A nanobody against a Fic family protein from Bacteroidota

A tyrosine sits on one of the helices of this Fic family protein from Bacteroidota, offering a ring to pack against and a hydroxyl for hydrogen bonding. It belongs to a helical surface that mixes hydrophobic and charged side chains, and the binder is a nanobody directed at that surface. All structures and changes in binding described here come from computation, not from measurement.

Target sequence: MEGKPVVAPINEVQEVRNALKAYELLDTLDPCKVDDLLKAHATMEVGLIDEIGCFRKGGAGVVSGKTVIHYAPDAERVPFLVNDLFEWLRTTDEHPLIASCVFHYEFEFIHPFADGNGRTGRLWQTLILSRWRSIFKNLPIENIVYKYQKEYYKAIAVSGGKAGCTPFVEFVLGVIAETLTTQETTRKTTQEIILEAIARNPSITRAELAEVVGISPDGVKYHLQKLTKSGRLKRVGSTRRGEWVIE

Starting nanobody: EVQLVESGGGLVRAGGSLRLSCAASLRKVRGSVKPIGWFRQDPGKEREFVAAIYLGDGYTSYPDSVKGRFTISKDNARNAVYLQMNNLKPEDTAVYYCAVSFFHRLGEEAFAYWGQGTQVTVSS

Folding the sequences together gives this model.
């Protein structure tokens, strides 16, 4: 069975570039300002959809497989519900771990945007946590969720069951605890983005990496040389038809 | 503490009406109650959403099975929520529960506090 890597679709390249830029905003965003949520969404979704930085005009459903877990509120209610959620966030005395998870759970129900609700919601969860402990700026919550994607969606489905948001909170706290127990301070660096792109496409070119990361081709070359020198990356095969191997 | 006390259940003939009330005592709660809702349950089945009213904007929500027949309302002076049930059908027979949530979601799992329930029986 021959699967071969293909050039990543333009959507995947744009998604990575957007995420990098949105996460650079963490120090400037106010978690309690709705306008900052709209700015973050615009940054996260530019070039991917038309309706960026504004609430959806139409209905939506949240699905698991072919099953609709819930229907999102009417679009006309979205501004009120978002403002009410942000007022809760401004006034809650819940611990930031709990507040971030409750916010994310409510945010997914409200489903305020035409697309990008998952990515924007995870960014906001990171934002809330980072105001409690700066180490969370460097924890790749989006990468962690991707790594445990199946378990994450299962936990959301179970949260729709009997226990409110408790199973979802336990899942997220467990993932955070596992990350902290490894005693690695992990942040999403340019080199980590490069390695992730290579993992998805071992034949990716330097020009393609430059576009994914949003830096110059010389910047990509610099990082590839550092990764190769450190032994984390190896070029295999001919100069023109070689592949990257992650070690 | 939160206490929810339902009343107004009983036996009624098909086509009749009942008005359920829920008296809510919301002492020492953290955060604001978002919706107050009504659910109903037949023995051995899962609870079914019947109606909700959001206290912040007065928005009401109903499933298709009761829309047009049931009306939820609130009385701030009495700290009470009412469910006016008109044109009752035998299928409306159930135990009716009042519940509150501190979240905007209307799924059963989002409701933190529940009353003891009041029986509604609709005879043919």
């Amino acid at each position: 069975m021959e699967g071969k890597p293909v050039v990543a679709p333009i959507n995947e390249v744009q998604e990575v570039r957007n995420a990098l830029k949105a996460y650079e905003l963490l120090d400037t965003l106010d978690p309690c300002k709705v306008d900052d949520l709209l700015k973050a969404h615009a940054t996260m979704e530019v070039g991917l959809i038309d309706e960026i930085g504004c609430f959806r005009k139409g209905g939506a459903g949240v699905v698991s497989g072919k099953t609709v877990i819930h229907y999102a509120p009417d679009a006309e209610r979205v501004p009120f519900l978002v403002n009410d959620l942000f007022e809760w966030l401004r006034t809650t005395d819940e611990h930031p771990l709990i507040a971030s998870c409750v916010f994310h759970y409510e945010f997914e129900f409200i489903h305020p945007f035409a697309d990008g609700n998952g990515r924007t919601g995870r960014l906001w969860q990171t934002l809330i946590l980072s105001r409690w402990r700066s180490i969370f700026k460097n924890l790749p919550i989006e990468n962690i969720v991707y790594k445990y994607q199946k378990e994450y969606y299962k936990a959301i489905a179970v949260s729709g069951g009997k226990a409110g948001c408790t199973p979802f909170v336990e899942f997220v706290l467990g993932v955070i605890a596992e990350t902290l127990t490894t005693q690695e301070t992990t942040r999403k660096t340019t080199q980590e983005i490069i390695l992730e792109a290579i993992a998805r496409n071992p034949s990716i070119t330097r020009a393609e990496l430059a576009e994914v990361v949003g830096i110059s081709p010389d910047g990509v070359k610099y990082h590839l040389q550092k990764l190769t020198k450190s032994g984390r990356l190896k070029r295999v095969g001919s100069t023109r038809r070689g592949e990257w191997v992650i070690e | 503490e939160v206490q929810l006390v339902e009343s107004g259940g009983g036996l009624v003939r098909a086509g009749g009406s009942l008005r359920l009330s829920c008296a809510a005592s919301l002492r020492k709660v953290r955060g604001s109650v978002k919706p107050i809702g009504w659910f109903r349950q037949d023995p051995g089945k899962e609870r079914e959403f019947v109606a909700a009213i959001y206290l912040g904007d007065g928005y009401t929500s109903y499933p298709d099975s009761v829309k047009g027949r049931f009306t939820i309302s609130k009385d701030n002076a009495r700290n009470a929520v009412y469910l006016q049930m008109n044109n009752l059908k035998p299928e409306d027979t159930a135990v009716y529960y009042c519940a509150v949530s501190f979240f905007h979601r209307l799924g059963e799992e989002a409701f933190a506090y529940w009353g003891q329930g009041t029986q509604v029986t609709v005879s043919s």

Residues are numbered sequentially along each chain, not by an antibody scheme. At the start, the binder's CDR3 places F103, H104 and R105 against the target's helices. In CDR2, Y54, D57 and Y59 gather around target R77. In CDR1, R30 forms salt bridges with target D93 and E94, and K34 pairs with target D84.

The F103D/E109I variant, altered in CDR3, looks in prediction like a much worse binder than the starting design. The binder's F103 packs against target V102 and E106, while its E109 only grazes target Y105. The variant cannot be placed reliably on the target. Exchanging a ring for a carboxylate beside a target glutamate is plausibly costly, but the replacements are not tested separately.

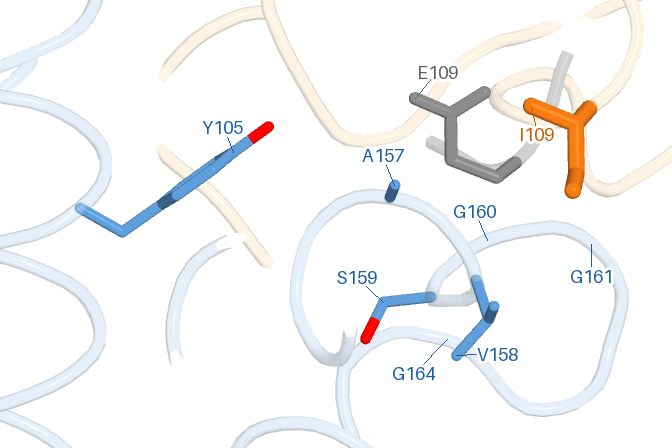
The E109I replacement near target Y105, G160 and G161, with the old side chain in gray, the new one in orange and target residues in blue. Dashes in these pictures mark polar contacts in a single prediction; the text follows the consensus of the predictions, so the two can differ.

Carrying R105P, the nanobody is probably a weaker binder than the starting design. The arginine lies against target Y105 and F109 and hydrogen-bonds to the backbone of Y105. Proline, short and unable to donate a hydrogen bond, keeps F109 and meets target E106 but loses Y105. The binder shifts, bringing its F49 against target V68 and I69 and breaking the salt bridge from its R30 to target D93. The new packing apparently does not repay the losses.

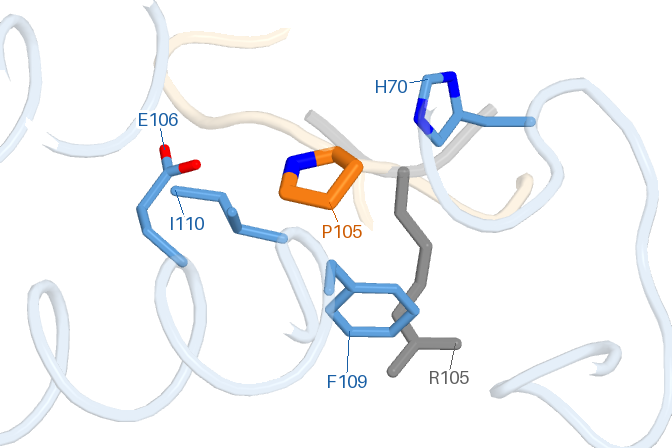
R105P with target H70, E106 and F109, the old binder laid onto the new pose.

The binder with H104F/R105I is predicted to underperform the starting design. H104 sits among target L81, L85 and F109 and hydrogen-bonds to target D84 and E106. The new side chains can make neither the histidine's nor the arginine's hydrogen bonds, but no dependable pose emerges to show which change matters.

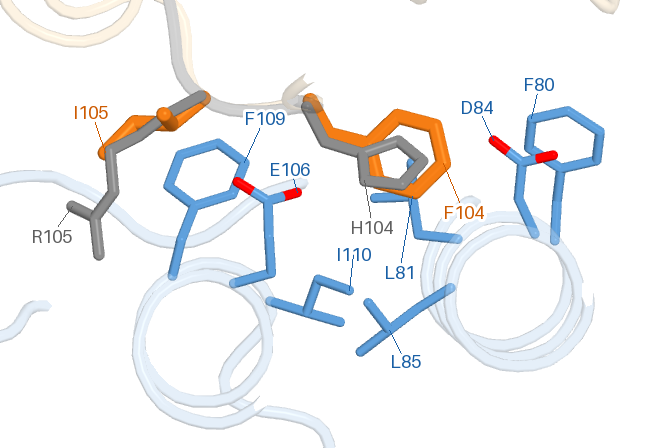
H104F/R105I laid onto the earlier pose, with target L81, D84, L85, E106 and F109.

L106P may render the binder far less potent at binding the target than the starting design. This CDR3 leucine has no lasting contact with the target, and the variant has no trustworthy pose, so contacts do not explain the result. Proline restricts the backbone and removes an amide hydrogen, which could distort the loop carrying the neighbouring contact residues.

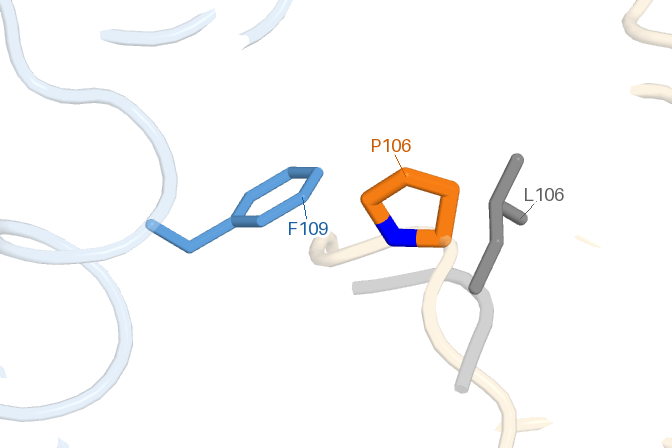
L106P laid onto the earlier pose, with target F109.

If the binder undergoes L106Y/E109M, its complex is expected to form much less readily than that of the starting design. Neither original side chain does much at the interface, and the variant's placement is uncertain. An altered CDR3 shape is a possible cause, though it cannot be assigned to either replacement.

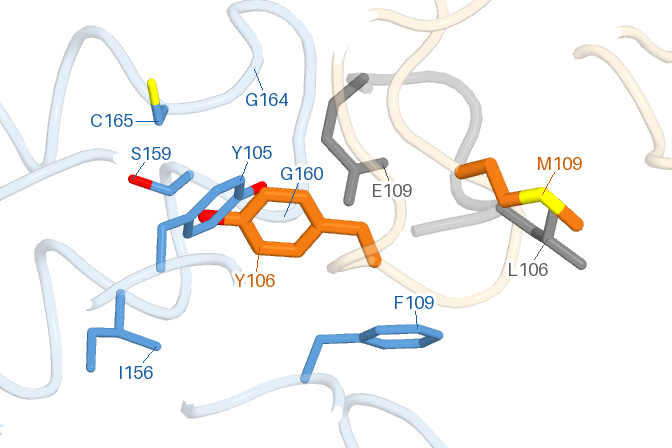
L106Y/E109M laid onto the earlier pose, with target Y105, F109 and G160.

If D57S is introduced into CDR2, binding is predicted to weaken greatly relative to the starting design. D57 forms a salt bridge with target R77 and rests against target F80. Serine is shorter and uncharged, and the variant finds no convincing pose. Since nothing else changes, the charge pair is likely an important anchor.

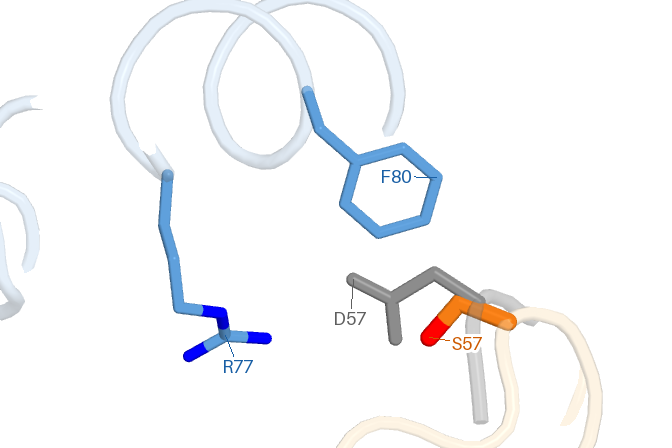
D57S laid onto the earlier pose, with target R77 and F80.

The P35A/H104I variant looks in prediction like a better binder than the starting design. Position 35, in CDR1, makes no regular target contact with either side chain. I104 gives up the histidine's side-chain hydrogen bonds but keeps the backbone bond to target E106, and it packs against target L81, L85, E106, F109 and now I110. The binder's F103 also reaches target I156. A branched aliphatic group seems to suit this largely hydrophobic patch, although A35 may contribute indirectly. Both replacements are carried forward.

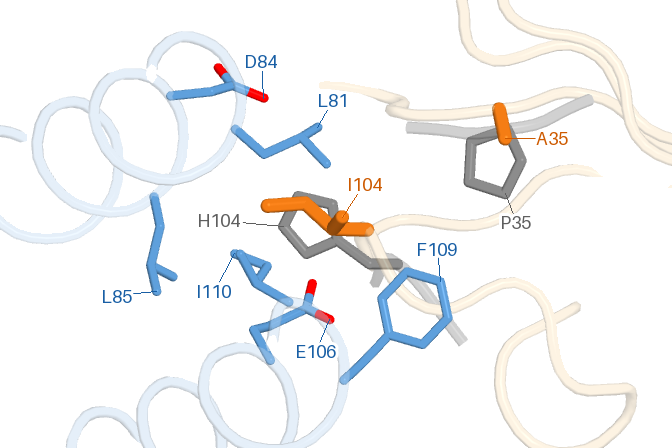
P35A/H104I with target L81, L85, F109 and I110, the old binder laid onto the new pose.

Carrying E109G, the nanobody is probably a stronger binder than the best design so far. In that design the binder's E109 hydrogen-bonds to target Y105. Glycine instead makes a backbone-to-backbone hydrogen bond with G161, in a glycine-rich loop of the target. The pose shifts: binder E46 pairs with target K162, F103 trades target I156 for C165, and R105 meets target G160 while losing its bond to the Y105 backbone. Removing the side chain plausibly lets the two backbones approach each other. G109 is kept.

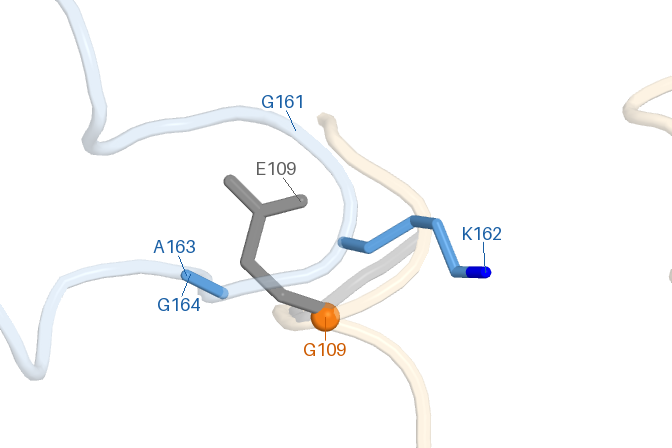
E109G with target G161, K162 and G164, the old binder laid onto the new pose.

The binder with Y54E/R105W is predicted to underperform the best design so far by a wide margin. Y54 now packs against target F80 and L81 and hydrogen-bonds to target D84, while R105 lies along target H70, Y105, F109 and G160 and bonds to the backbone of S159. The variant cannot be positioned with confidence. Glutamate may be repelled by D84, and tryptophan lacks arginine's flexible reach; either could be responsible.

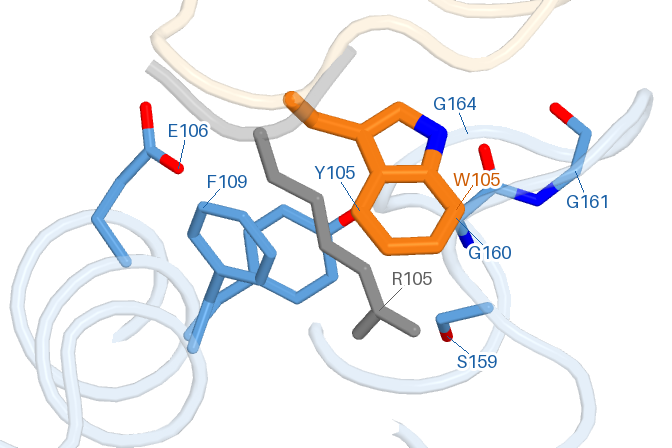
R105W laid onto the earlier pose, with target Y105, F109, S159 and G160.

G107A/A110D, in CDR3, may render the binder more potent at binding the target than the best design so far. G107 has a backbone hydrogen bond to target G160, whereas alanine packs against G160 and G161. A110 merely brushes target G164, whereas aspartate packs against G164 and Y105 and hydrogen-bonds to target Y105 and the backbone of C165. The binder's framework residue R47 also gains a backbone hydrogen bond to target K162. Both small side chains appear to fit closely against the target loop, and their contributions cannot be separated. Both are retained.

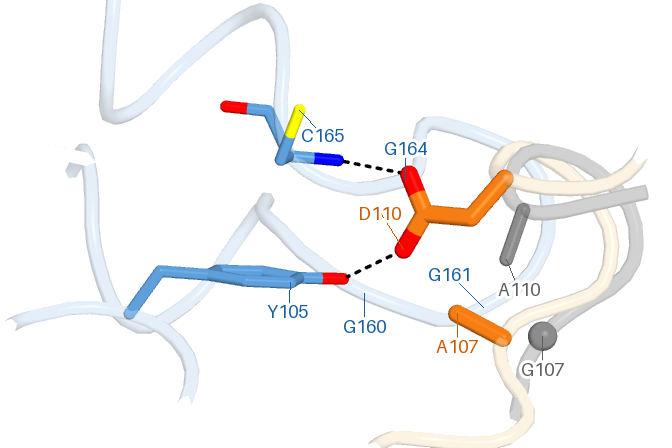
G107A/A110D with target Y105, G160, G161, G164 and C165.

If the binder undergoes E108W/D110I, its complex is expected to form far less readily than that of the best design so far. The binder's E108 forms a salt bridge with target K162 and a backbone hydrogen bond with G161. In the shifted pose, tryptophan lies against target V68 instead, and the isoleucine scarcely reaches target Y105. Binder R47 loses its bond to K162 as well. Together the hydrophobic replacements seem to undo the polar attachment to the loop.

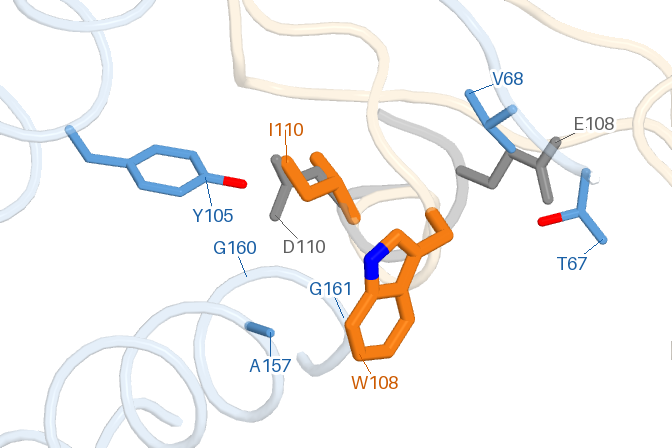
E108W/D110I with target V68, Y105 and G161, the old binder laid onto the new pose.

If D110W is introduced, binding is predicted to weaken sharply relative to the best design so far. Tryptophan still hydrogen-bonds to target Y105 and packs against Y105, G164 and C165, but the aspartate's bond to the C165 backbone is gone. The binder also loses the contacts of R47 with target K162, F103 with C165 and E108 with G161. The large ring probably holds the binder away from the loop, so good local packing comes at its neighbours' expense.

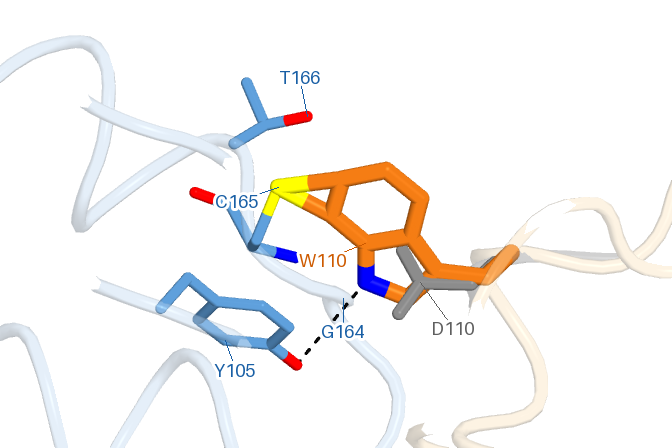
D110W with target Y105, G164 and C165.

The A107L variant looks in prediction like a much worse binder than the best design so far. Alanine fits against target G160 and G161, while leucine leaves them and only skims target Y105. Binder E108 loses its backbone bond to G161, and I104 and R105 lose contacts with the helices. There appears to be room here for a methyl group but not for a leucine.

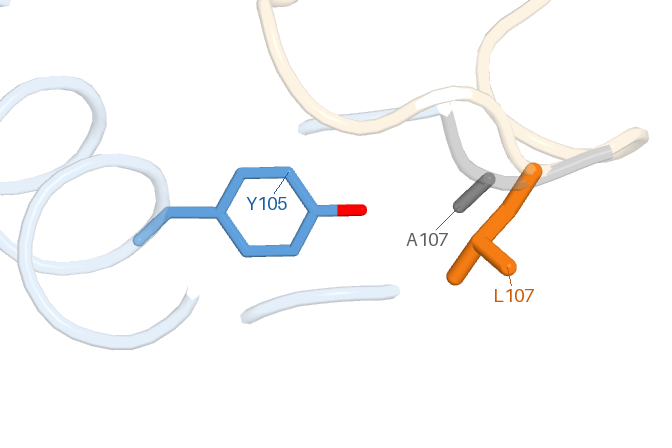
A107L with target Y105, the old binder laid onto the new pose.

Carrying D57Y/F103R, the nanobody is probably a far weaker binder than the best design so far. Tyrosine cannot replace the salt bridge from D57 to target R77, and arginine puts a charge where F103 packs against target V102, Y105, E106 and C165. No reliable pose is obtained. The result agrees with the earlier loss at position 57, so it says little about position 103 alone.

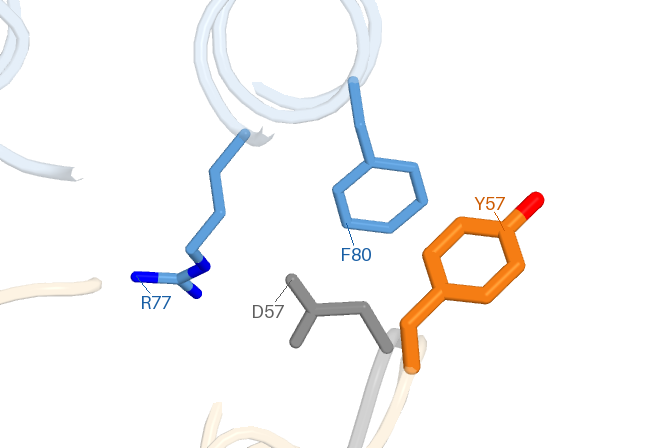
D57Y laid onto the earlier pose, with target R77 and F80.

The binder with D57S/Y59R is predicted to underperform the best design so far, and heavily. Both original residues contact target R77, and neither new one does: serine hydrogen-bonds to target D84 and arginine rests on target F80. Binder Y54 also loses its bond to D84. Removing a negative charge and adding a positive one beside R77 plausibly drives CDR2 away from it.

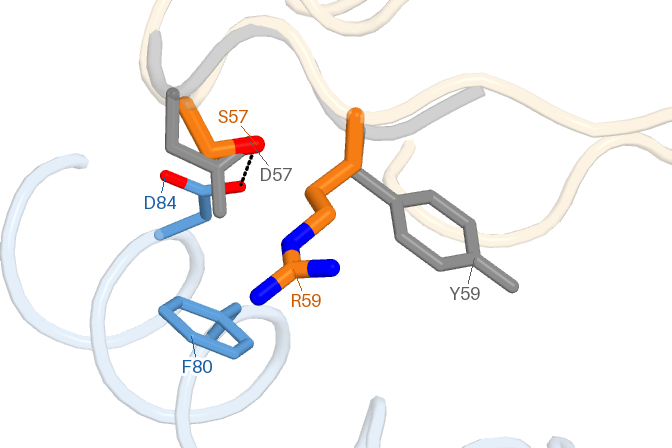
D57S/Y59R with target F80 and D84, the old binder laid onto the new pose.

Y59G may render the binder less potent at binding the target than the best design so far. The tyrosine packs against target R77, which glycine hardly reaches. An aromatic ring is a good partner for arginine's flat, charged end, and losing that support likely explains the decline.

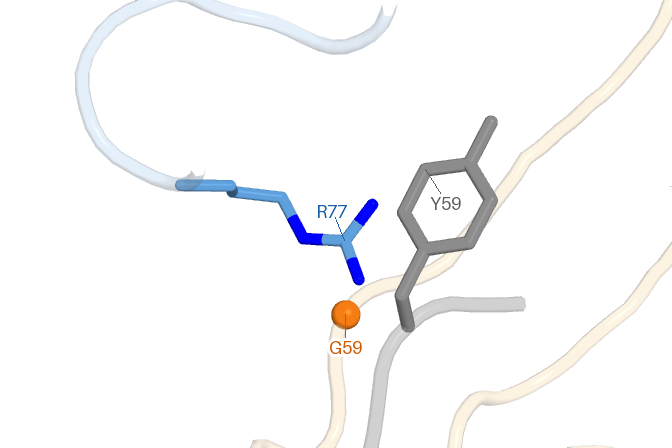
Y59G with target R77.

The best design overall is P35A/H104I/G107A/E109G/A110D. It is predicted to bind far better than the starting nanobody, and its interface is modelled with confidence.

Final nanobody: EVQLVESGGGLVRAGGSLRLSCAASLRKVRGSVKAIGWFRQDPGKEREFVAAIYLGDGYTSYPDSVKGRFTISKDNARNAVYLQMNNLKPEDTAVYYCAVSFFIRLAEGDFAYWGQGTQVTVSS

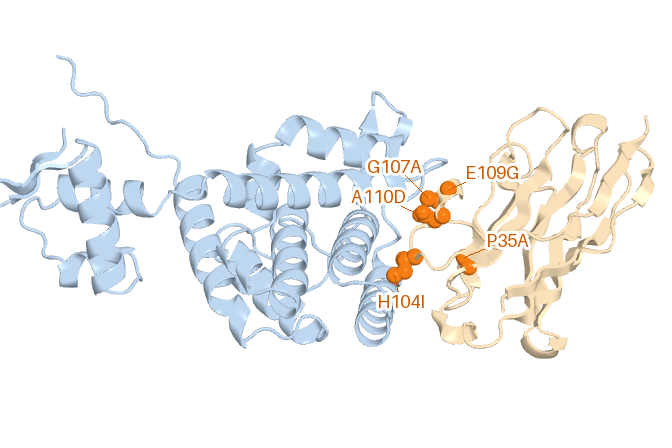
The final complex, with the target in pale blue, the binder in pale orange and the side chains that differ from the start as orange spheres.

On the target's helices, the predictions favor an aspartate at binder position 57 to pair with target R77, supported by an aromatic ring at 59. They favor isoleucine at 104, tested only alongside A35, for the patch around target L81, L85, F109 and I110. Binder R105 is best kept for its reach along target Y105 and F109. Binder Y54 and F103 supply aromatic packing, although neither is replaced on its own.

Against the target loop from G160 to G164, the predictions favor close approach by small or acidic residues: alanine at binder position 107, glutamate at 108 facing target K162, glycine at 109, and aspartate at 110 bonding to target Y105 and the C165 backbone. They disfavor bulky side chains at 107 and 110, proline at 105 or 106, and any replacement that gives up the charge pair with target R77.